# Mutating a minibinder against an Mrr-like N-terminal domain

The target was the restriction system protein Mrr-like N-terminal domain-containing protein from Candidatus Muproteobacteria.

Target sequence: MNERRFVKQYAKSLSGGPKKFVAILAYLAKGDTSKEVSLNEIEQLWNRTSSKALLGMKFNRFFPTTAKEHGWVNSRKRGLYSLDRSWKDIFSND

Starting binder sequence: SSERRIRAFRRWLTRRIPRASARELVRELRKYLRAADLEEIKVYQQLVEYLLSEYEDKERRRGKTRRISRIIRVTKRLIKIAKKYKKKAEAAQ

Predicted complex (target, then binder):
């Protein structure tokens, strides 16, 4: 599945930028919680898919911060992110 | 420290935006901006932009309401003010 199709299907409808960040990380990590993905790569994908028809918002430095505060992602090294086991909670209602 | 001030600003912003008048919010924001260095002003602007994107996303998902539309308008005004202070601080370097 290409990134535009993934974003439209899974990320666009998520409530807020932090959840959209987690979804993009999940796409790049292929759902593998052991895989580390660079923030630069996540942001580049975000920027390519930020149009109103897709993500509909600019990347913001506080989206990763907030995602980490929720426990959905981990960062053991500056600029690298991995999914936490709980990451699918972003798809839960409310 | 800057971390404490940024945390206090984020707490202030999230609590006050849905409850305060535009006049109060502008006055309170200017107090933060006058006390901030350039790097803190940049972070404050990004925090206000963060909040704007969250409310715009809420509007898209739930539809327009008078309250959400008002919050979006006020938040956009706050961003313009933060940008003005940032430009002044940059010019002073």
């Amino acid at each position: 599945m290409n990134e535009r199709r993934f974003v439209k299907q899974y990320a666009k409808s998520l409530s807020g930028g932090p959840k959209k960040f987690v979804a993009i990380l999940a796409y790049l990590a292929k759902g593998d919680t052991s895989k580390e993905v660079s923030l630069n790569e996540i942001e580049q994908l975000w920027n390519r898919t930020s149009s109103k028809a897709l993500l509909g918002m600019k990347f913001n430095r506080f989206f990763p911060t907030t995602a980490k505060e929720h426990g959905w992602v981990n960062s053991r090294k500056r600029g690298l992110y991995s999914l936490d086991r709980s990451w699918k909670d972003i798809f839960s209602n409310d | 420290s800057s971390e404490r001030r940024i945390r206090a600003f984020r707490r202030w912003l999230t609590r006050r935006i849905p409850r305060a008048s535009a006049r109060e919010l502008v006055r309170e924001l200017r107090k933060y901006l006058r006390a901030a260095d350039l790097e803190e002003i940049k972070v404050y602007q990004q925090l206000v932009e963060y909040l704007l994107s969250e409310y715009e996303d809420k509007e898209r998902r739930r539809g327009k309401t008078r309250r959400i539309s008002r919050i979006i308008r006020v938040t956009k005004r706050l961003i313009k003010i933060a940008k003005k202070y940032k430009k002044k601080a940059e010019a002073a370097q």

All structures and binding effects described here were computed, not measured.

## 1. Y50D

The prediction for Y50D was a steep drop in binding. In the starting design, Tyr50 on the binder's third helix rested against the target's Pro18, Asn60, Phe62 and Phe63, a largely nonpolar patch. With aspartate there, the binder could not be placed reliably on the target. A short, charged side chain probably covered little of this surface and was costly to strip of water. The starting design remained the current lead.

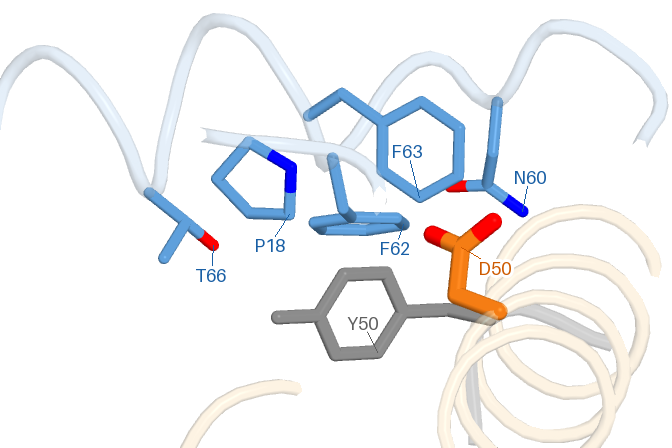
Y50D overlaid on the earlier pose near the target's Pro18, Phe62 and Phe63, with the old side chain gray, the new one orange and target residues blue. The close-ups each come from a single predicted structure, whose polar contacts are dashed; some don't hold up in repeat predictions, and the text doesn't count them.

## 2. Y50F

When introduced into the binder, Y50F was predicted to impair binding severely. Phenylalanine kept the ring that had met the target's Pro18, Phe62 and Phe63 and lacked only the hydroxyl, yet no dependable complex emerged and the mutation was dropped. The starting contacts did not explain this, since Tyr50 made no hydrogen bond to the target in that model. The result suggested that an aromatic ring alone was not enough.

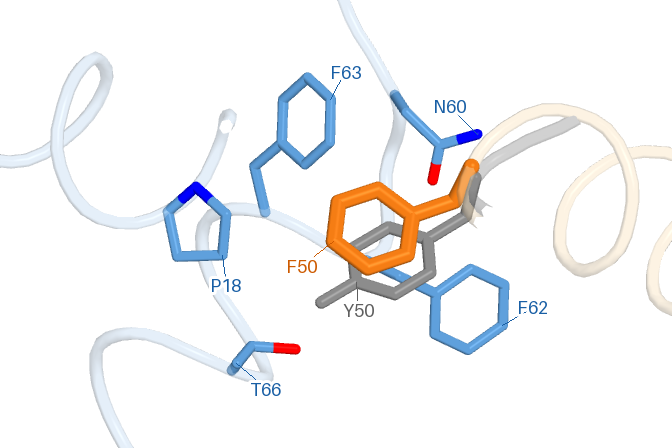
Y50F overlaid on the earlier pose, with the target's Pro18, Asn60, Phe62, Phe63 and Thr66.

## 3. R10E

According to the prediction, the R10E mutant bound far worse than the current lead. Arg10, on the binder's first helix, had formed a hydrogen bond with the target's Thr66 and a salt bridge with its Glu69. Glutamate left the binding mode uncertain, plausibly because it replaced an attraction to Glu69 with repulsion between like charges. Arg10 stayed.

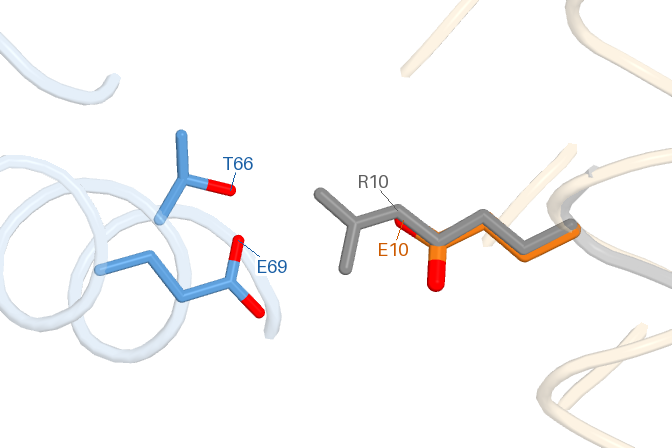
R10E overlaid on the earlier pose beside the target's Thr66 and Glu69.

## 4. R61A

Predicted binding by the R61A mutant trailed that of the current lead. The binder's Arg61, late in the third helix, had lain against Ser15 in a target loop. With alanine, the model did not settle on a trustworthy arrangement. A methyl group was probably too short to reach the loop as the long, flexible arginine had, and the mutation was set aside.

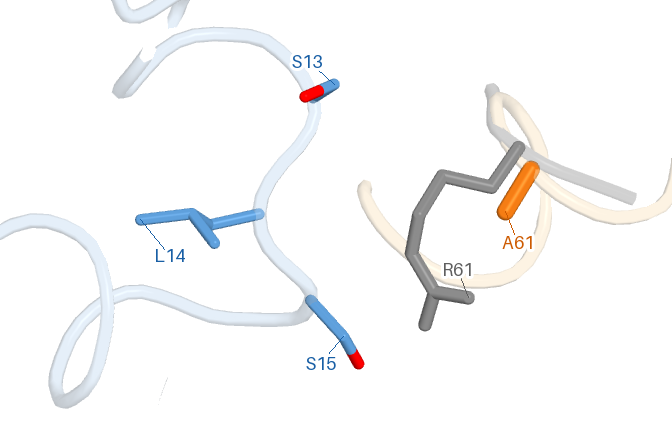
R61A overlaid on the earlier pose near the target's Ser13, Leu14 and Ser15.

## 5. E54I

Modelling E54I suggested much poorer binding. Glu54, one helical turn past Tyr50 on the binder, had touched the target's Gly16 and hydrogen-bonded to the backbone of Gly17, where a target helix begins. Backbone NH groups at the start of a helix often welcome a carboxylate. Isoleucine has no hydrogen-bond acceptor in its side chain, which may be why the mutant had no well-defined position on the target. The current lead was unchanged.

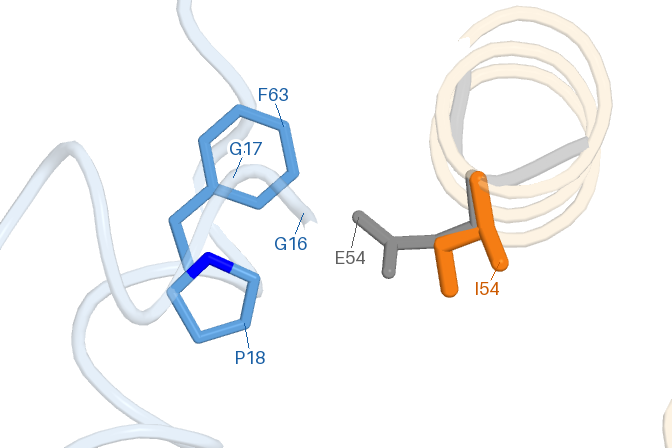
E54I overlaid on the earlier pose, with the target's Gly16, Gly17 and Pro18.

## 6. V43A

V43A likely favored complex formation, and this mutant became the current lead. Val43 on the binder's third helix had pressed against the target's Phe62, whereas alanine only grazed Phe62 and the target's Arg61.

Other contacts rearranged. The binder gained hydrogen bonds from Gln46 to the backbone of the target's Arg61, from Tyr50 to Thr66, and from Asp57 to Ser15. It lost the bonds from its Arg10 to Thr66 and from its Glu54 to Gly17, along with the contact between Tyr50 and the target's Asn60. Trimming the side chain may have let the helix settle more comfortably.

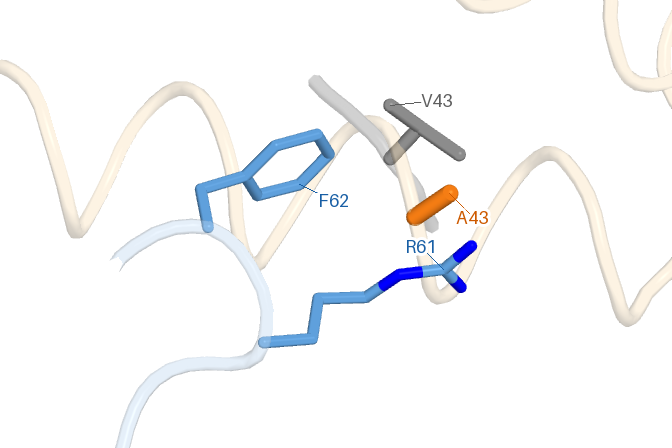
V43A beside the target's Arg61 and Phe62.

## 7. Q46W and R61F

For Q46W together with R61F, the forecast was a large loss of binding. The binder's Gln46 had made backbone hydrogen bonds involving the target's Asn60 and Arg61 while lying against Arg61 and Phe62. The binder's own Arg61 only brushed Ser15 at this stage. The double mutant gave no credible docked structure and was discarded. Both mutations put bulky aromatics in place of flexible polar residues, but their effects could not be separated.

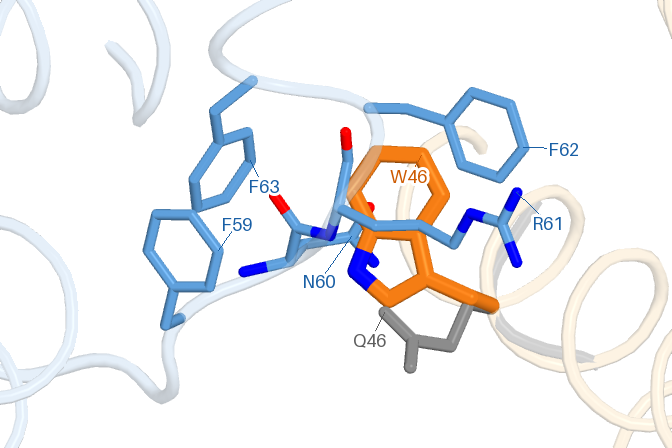
Q46W overlaid on the earlier pose near the target's Asn60, Arg61 and Phe62.

## 8. A43Y

Introducing A43Y was expected to weaken binding sharply. Where alanine had lightly touched the target's Arg61 and Phe62, tyrosine leaned on Arg61, and the binder shifted on the target. Alanine had outperformed valine here and now outperformed tyrosine, so the site seemed to have little room to spare. Ala43 was retained.

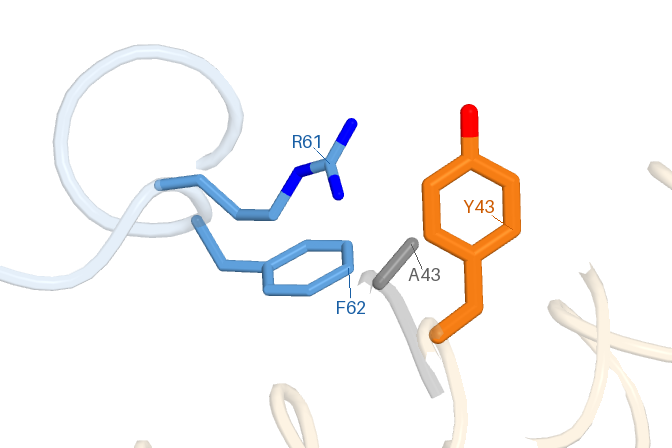
A43Y with the target's Arg61 and Phe62.

## 9. D57R

The D57R mutant was predicted to bind worse than the current lead and was not kept. Asp57 on the binder's third helix had hydrogen-bonded to the target's Ser15. Arginine also made that bond and lay against the serine, so the direct contacts did not account for the decline. Charge might have mattered, since the target's Lys20 had been close enough to form a salt bridge with Asp57 in the starting design.

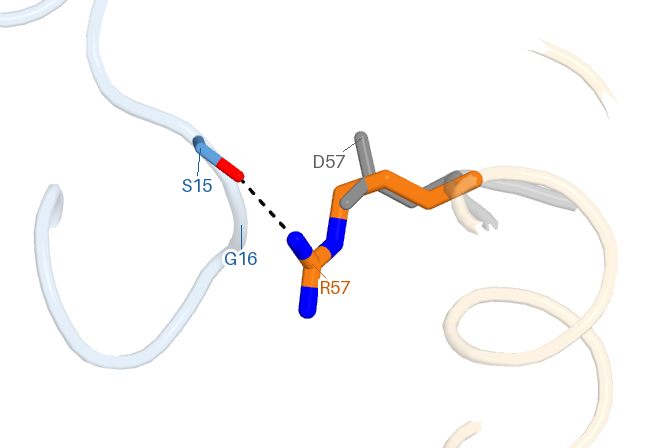
D57R next to the target's Ser15 and Gly16.

## 10. E54A

Computed binding for E54A fell far short of the current lead's. In that lead, the binder's Glu54 made only a glancing contact with the target's Pro18, yet alanine left the complex unresolved. So faint a contact hardly explained the loss. Both isoleucine and alanine removed the carboxylate, however, which hinted that an acidic group near the start of the target helix mattered even without a steady hydrogen bond. Glu54 stayed.

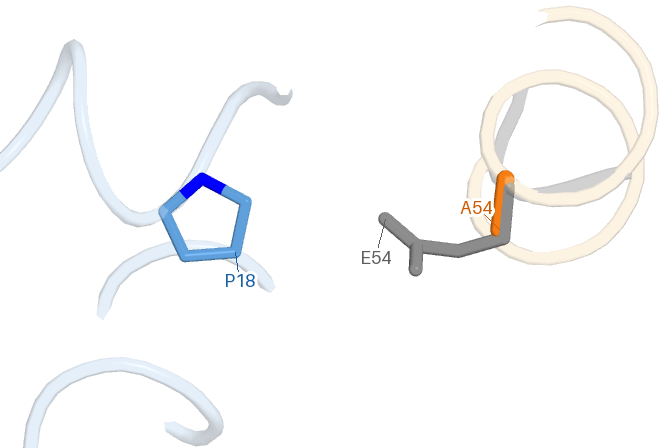
E54A overlaid on the earlier pose beside the target's Pro18.

## 11. R10P

Evaluating R10P pointed to a major decline in predicted binding. The binder's Arg10 had still held its salt bridge with the target's Glu69, and the proline mutant could not be docked with any certainty. Like glutamate, proline removed the positive charge. It also lacks the backbone NH needed within a helix and may have distorted the binder's first helix. The mutation was not carried forward.

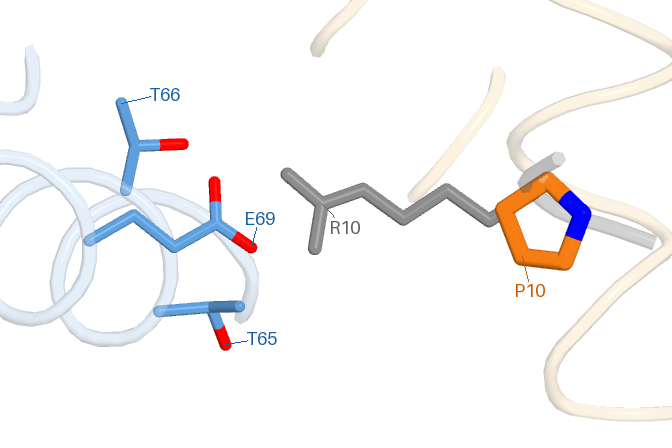
R10P overlaid on the earlier pose, with the target's Thr65, Thr66 and Glu69.

## 12. T14L

T14L was predicted to favor complex formation and joined V43A in the current lead. Position 14 lay on the binder's first helix, a turn beyond Arg10, and neither threonine nor leucine touched the target consistently. Direct contacts therefore offered no explanation. Leucine suits helices better than the beta-branched threonine, so it may have steadied the helix that presented Arg10.

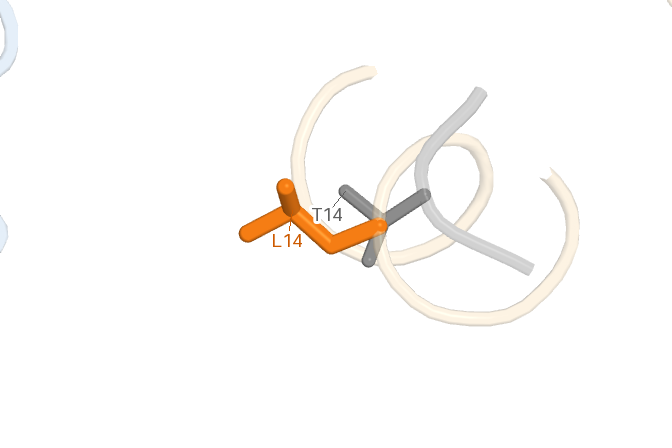
Close-up of T14L, with no target residue near enough to be drawn.

## 13. R10E and S53E

With R10E and S53E combined, modelled binding went down sharply. In the current lead, the binder's Arg10 lay along the target's Phe62 and Thr65, hydrogen-bonded to Thr66 and paired with Glu69. Ser53, on the binder's third helix, just skimmed the target's Phe63. The double mutant found no convincing placement and was dropped. R10E had already been very damaging alone in an earlier background, so it might have sufficed here, and the effect of S53E remained unknown.

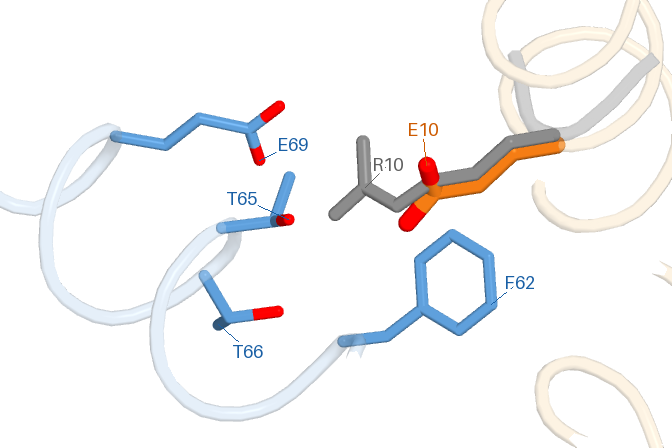
R10E overlaid on the earlier pose near the target's Phe62, Thr65, Thr66 and Glu69.

## 14. Q46E and V74T

Introduced together, Q46E and V74T improved predicted binding, and both entered the current lead. The binder's Glu46 kept the backbone hydrogen bonds that glutamine had made with the target's Asn60 and Arg61. It lay against both residues and added a salt bridge to that arginine, while the binder's Glu3 lost its own salt bridge to it. Position 74, on the binder's fourth helix, had no lasting target contact as valine or threonine.

Glutamate offered nearly the shape of glutamine with a charge complementary to arginine, a plausible source of the gain. Neither mutation was tested alone, though, so neither could be given the credit.

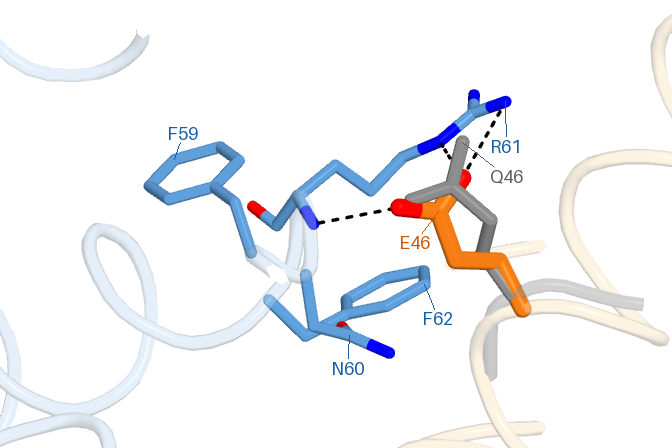
Q46E with the target's Asn60, Arg61 and Phe62.

## 15. L47F

According to the model, the L47F mutant bound better than the current lead, which it replaced. Leucine on the binder's third helix had rested on the target's Phe62, and phenylalanine did the same. Its broader, flat ring may have fitted that aromatic partner better. The predicted gain came even though the binder's Arg10 lost its contact with the target's Thr65 and its hydrogen bond to Thr66.

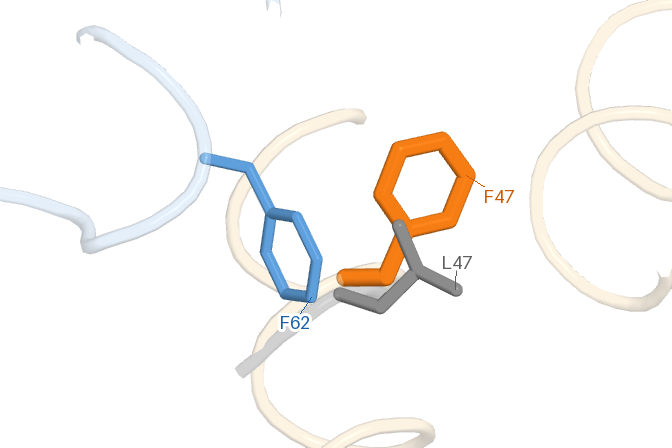
L47F beside the target's Phe62.

## 16. R61Y

Predicted binding by the R61Y mutant lagged far behind that of the current lead. The binder's Arg61 had hydrogen-bonded to the backbone of the target's Ser13 and lain against Ser15. Tyrosine reproduced both interactions, but the binder as a whole moved.

The binder's Arg11 took over the salt bridge to the target's Glu69 from Arg10, and its Leu14 reached Thr66. Meanwhile, its Ile6 left the target's Phe62, and its Glu46 lost the backbone hydrogen bond to Asn60. Arginine's combination of reach, flexibility and charge, which neither tyrosine nor alanine offered, may have let it meet the loop without disturbing the rest. Arg61 was kept.

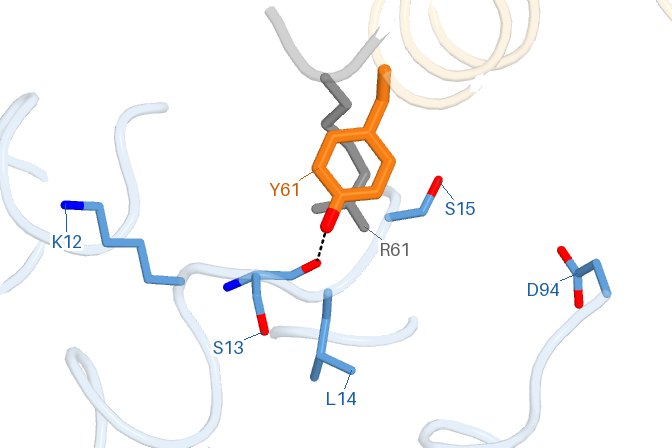
R61Y near the target's Lys12, Ser13, Leu14 and Ser15.

## 17. Y50W

The calculation for Y50W indicated far poorer binding, so the current lead stood. The binder's Tyr50 had nestled among the target's Pro18, Asn60, Phe62 and Phe63 while hydrogen-bonding to Thr66. Tryptophan yielded no reliable bound structure. Its larger ring system may have crowded the site and could not put a polar group where the hydroxyl had been. Together with aspartate and phenylalanine, it suggested that the site favored both tyrosine's size and its polar tip.

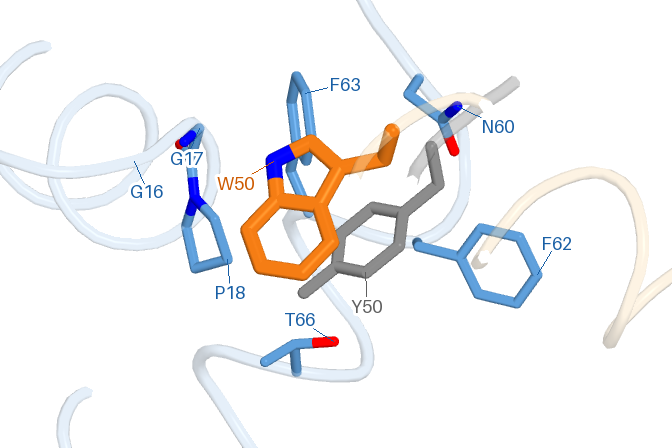
Y50W overlaid on the earlier pose, with the target's Pro18, Asn60, Phe62, Phe63 and Thr66.

## The final design

The best design overall carried T14L, V43A, Q46E, L47F and V74T. It was predicted to bind far better than the starting design, and its interface was modelled with confidence.

Final binder sequence: SSERRIRAFRRWLLRRIPRASARELVRELRKYLRAADLEEIKAYQEFVEYLLSEYEDKERRRGKTRRISRIIRTTKRLIKIAKKYKKKAEAAQ

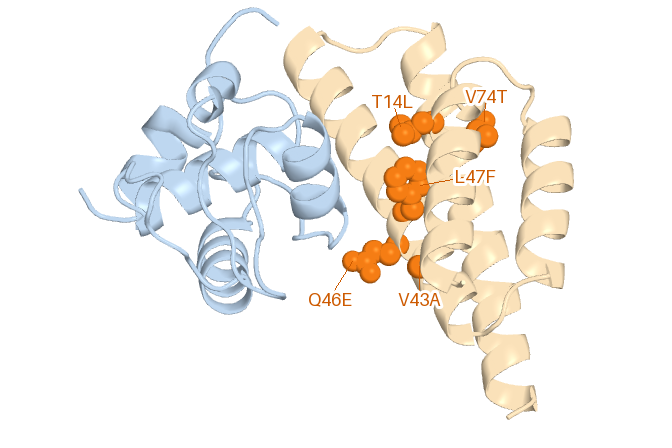
The final complex, with the target pale blue, the binder pale orange and side chains that differ from the start as orange spheres.

## What this target wants from a binder

The predictions favored a binder that covered the target's Phe62 and the surface around it. The binder's Ile6, Arg10, Glu46, Phe47 and Tyr50 all touched that residue. Tyrosine was strongly preferred at position 50, where it also met the target's Pro18, Asn60 and Phe63 and hydrogen-bonded to Thr66. Phenylalanine was preferred over leucine at 47, and the small alanine did best at 43.

Around this center, the models favored complementary polar groups: arginine at binder position 10 for the target's Glu69, and glutamate at 46 for the target's Arg61, although the latter was only tested alongside V74T. The binder's acidic Glu54 and Asp57 hydrogen-bonded to the target backbone at Gly17 and Gly16, respectively. The binder's Arg61 reached the backbone of Ser13, and its Arg60, never varied, reached that of Gly56. Leucine at binder position 14 helped without a steady target contact.

The predictions argued against replacing the binder's Tyr50 even with another aromatic, adding bulk at 43, or putting glutamate or proline at 10. They also disfavored nonpolar residues at 54, arginine at 57, and alanine or tyrosine at 61.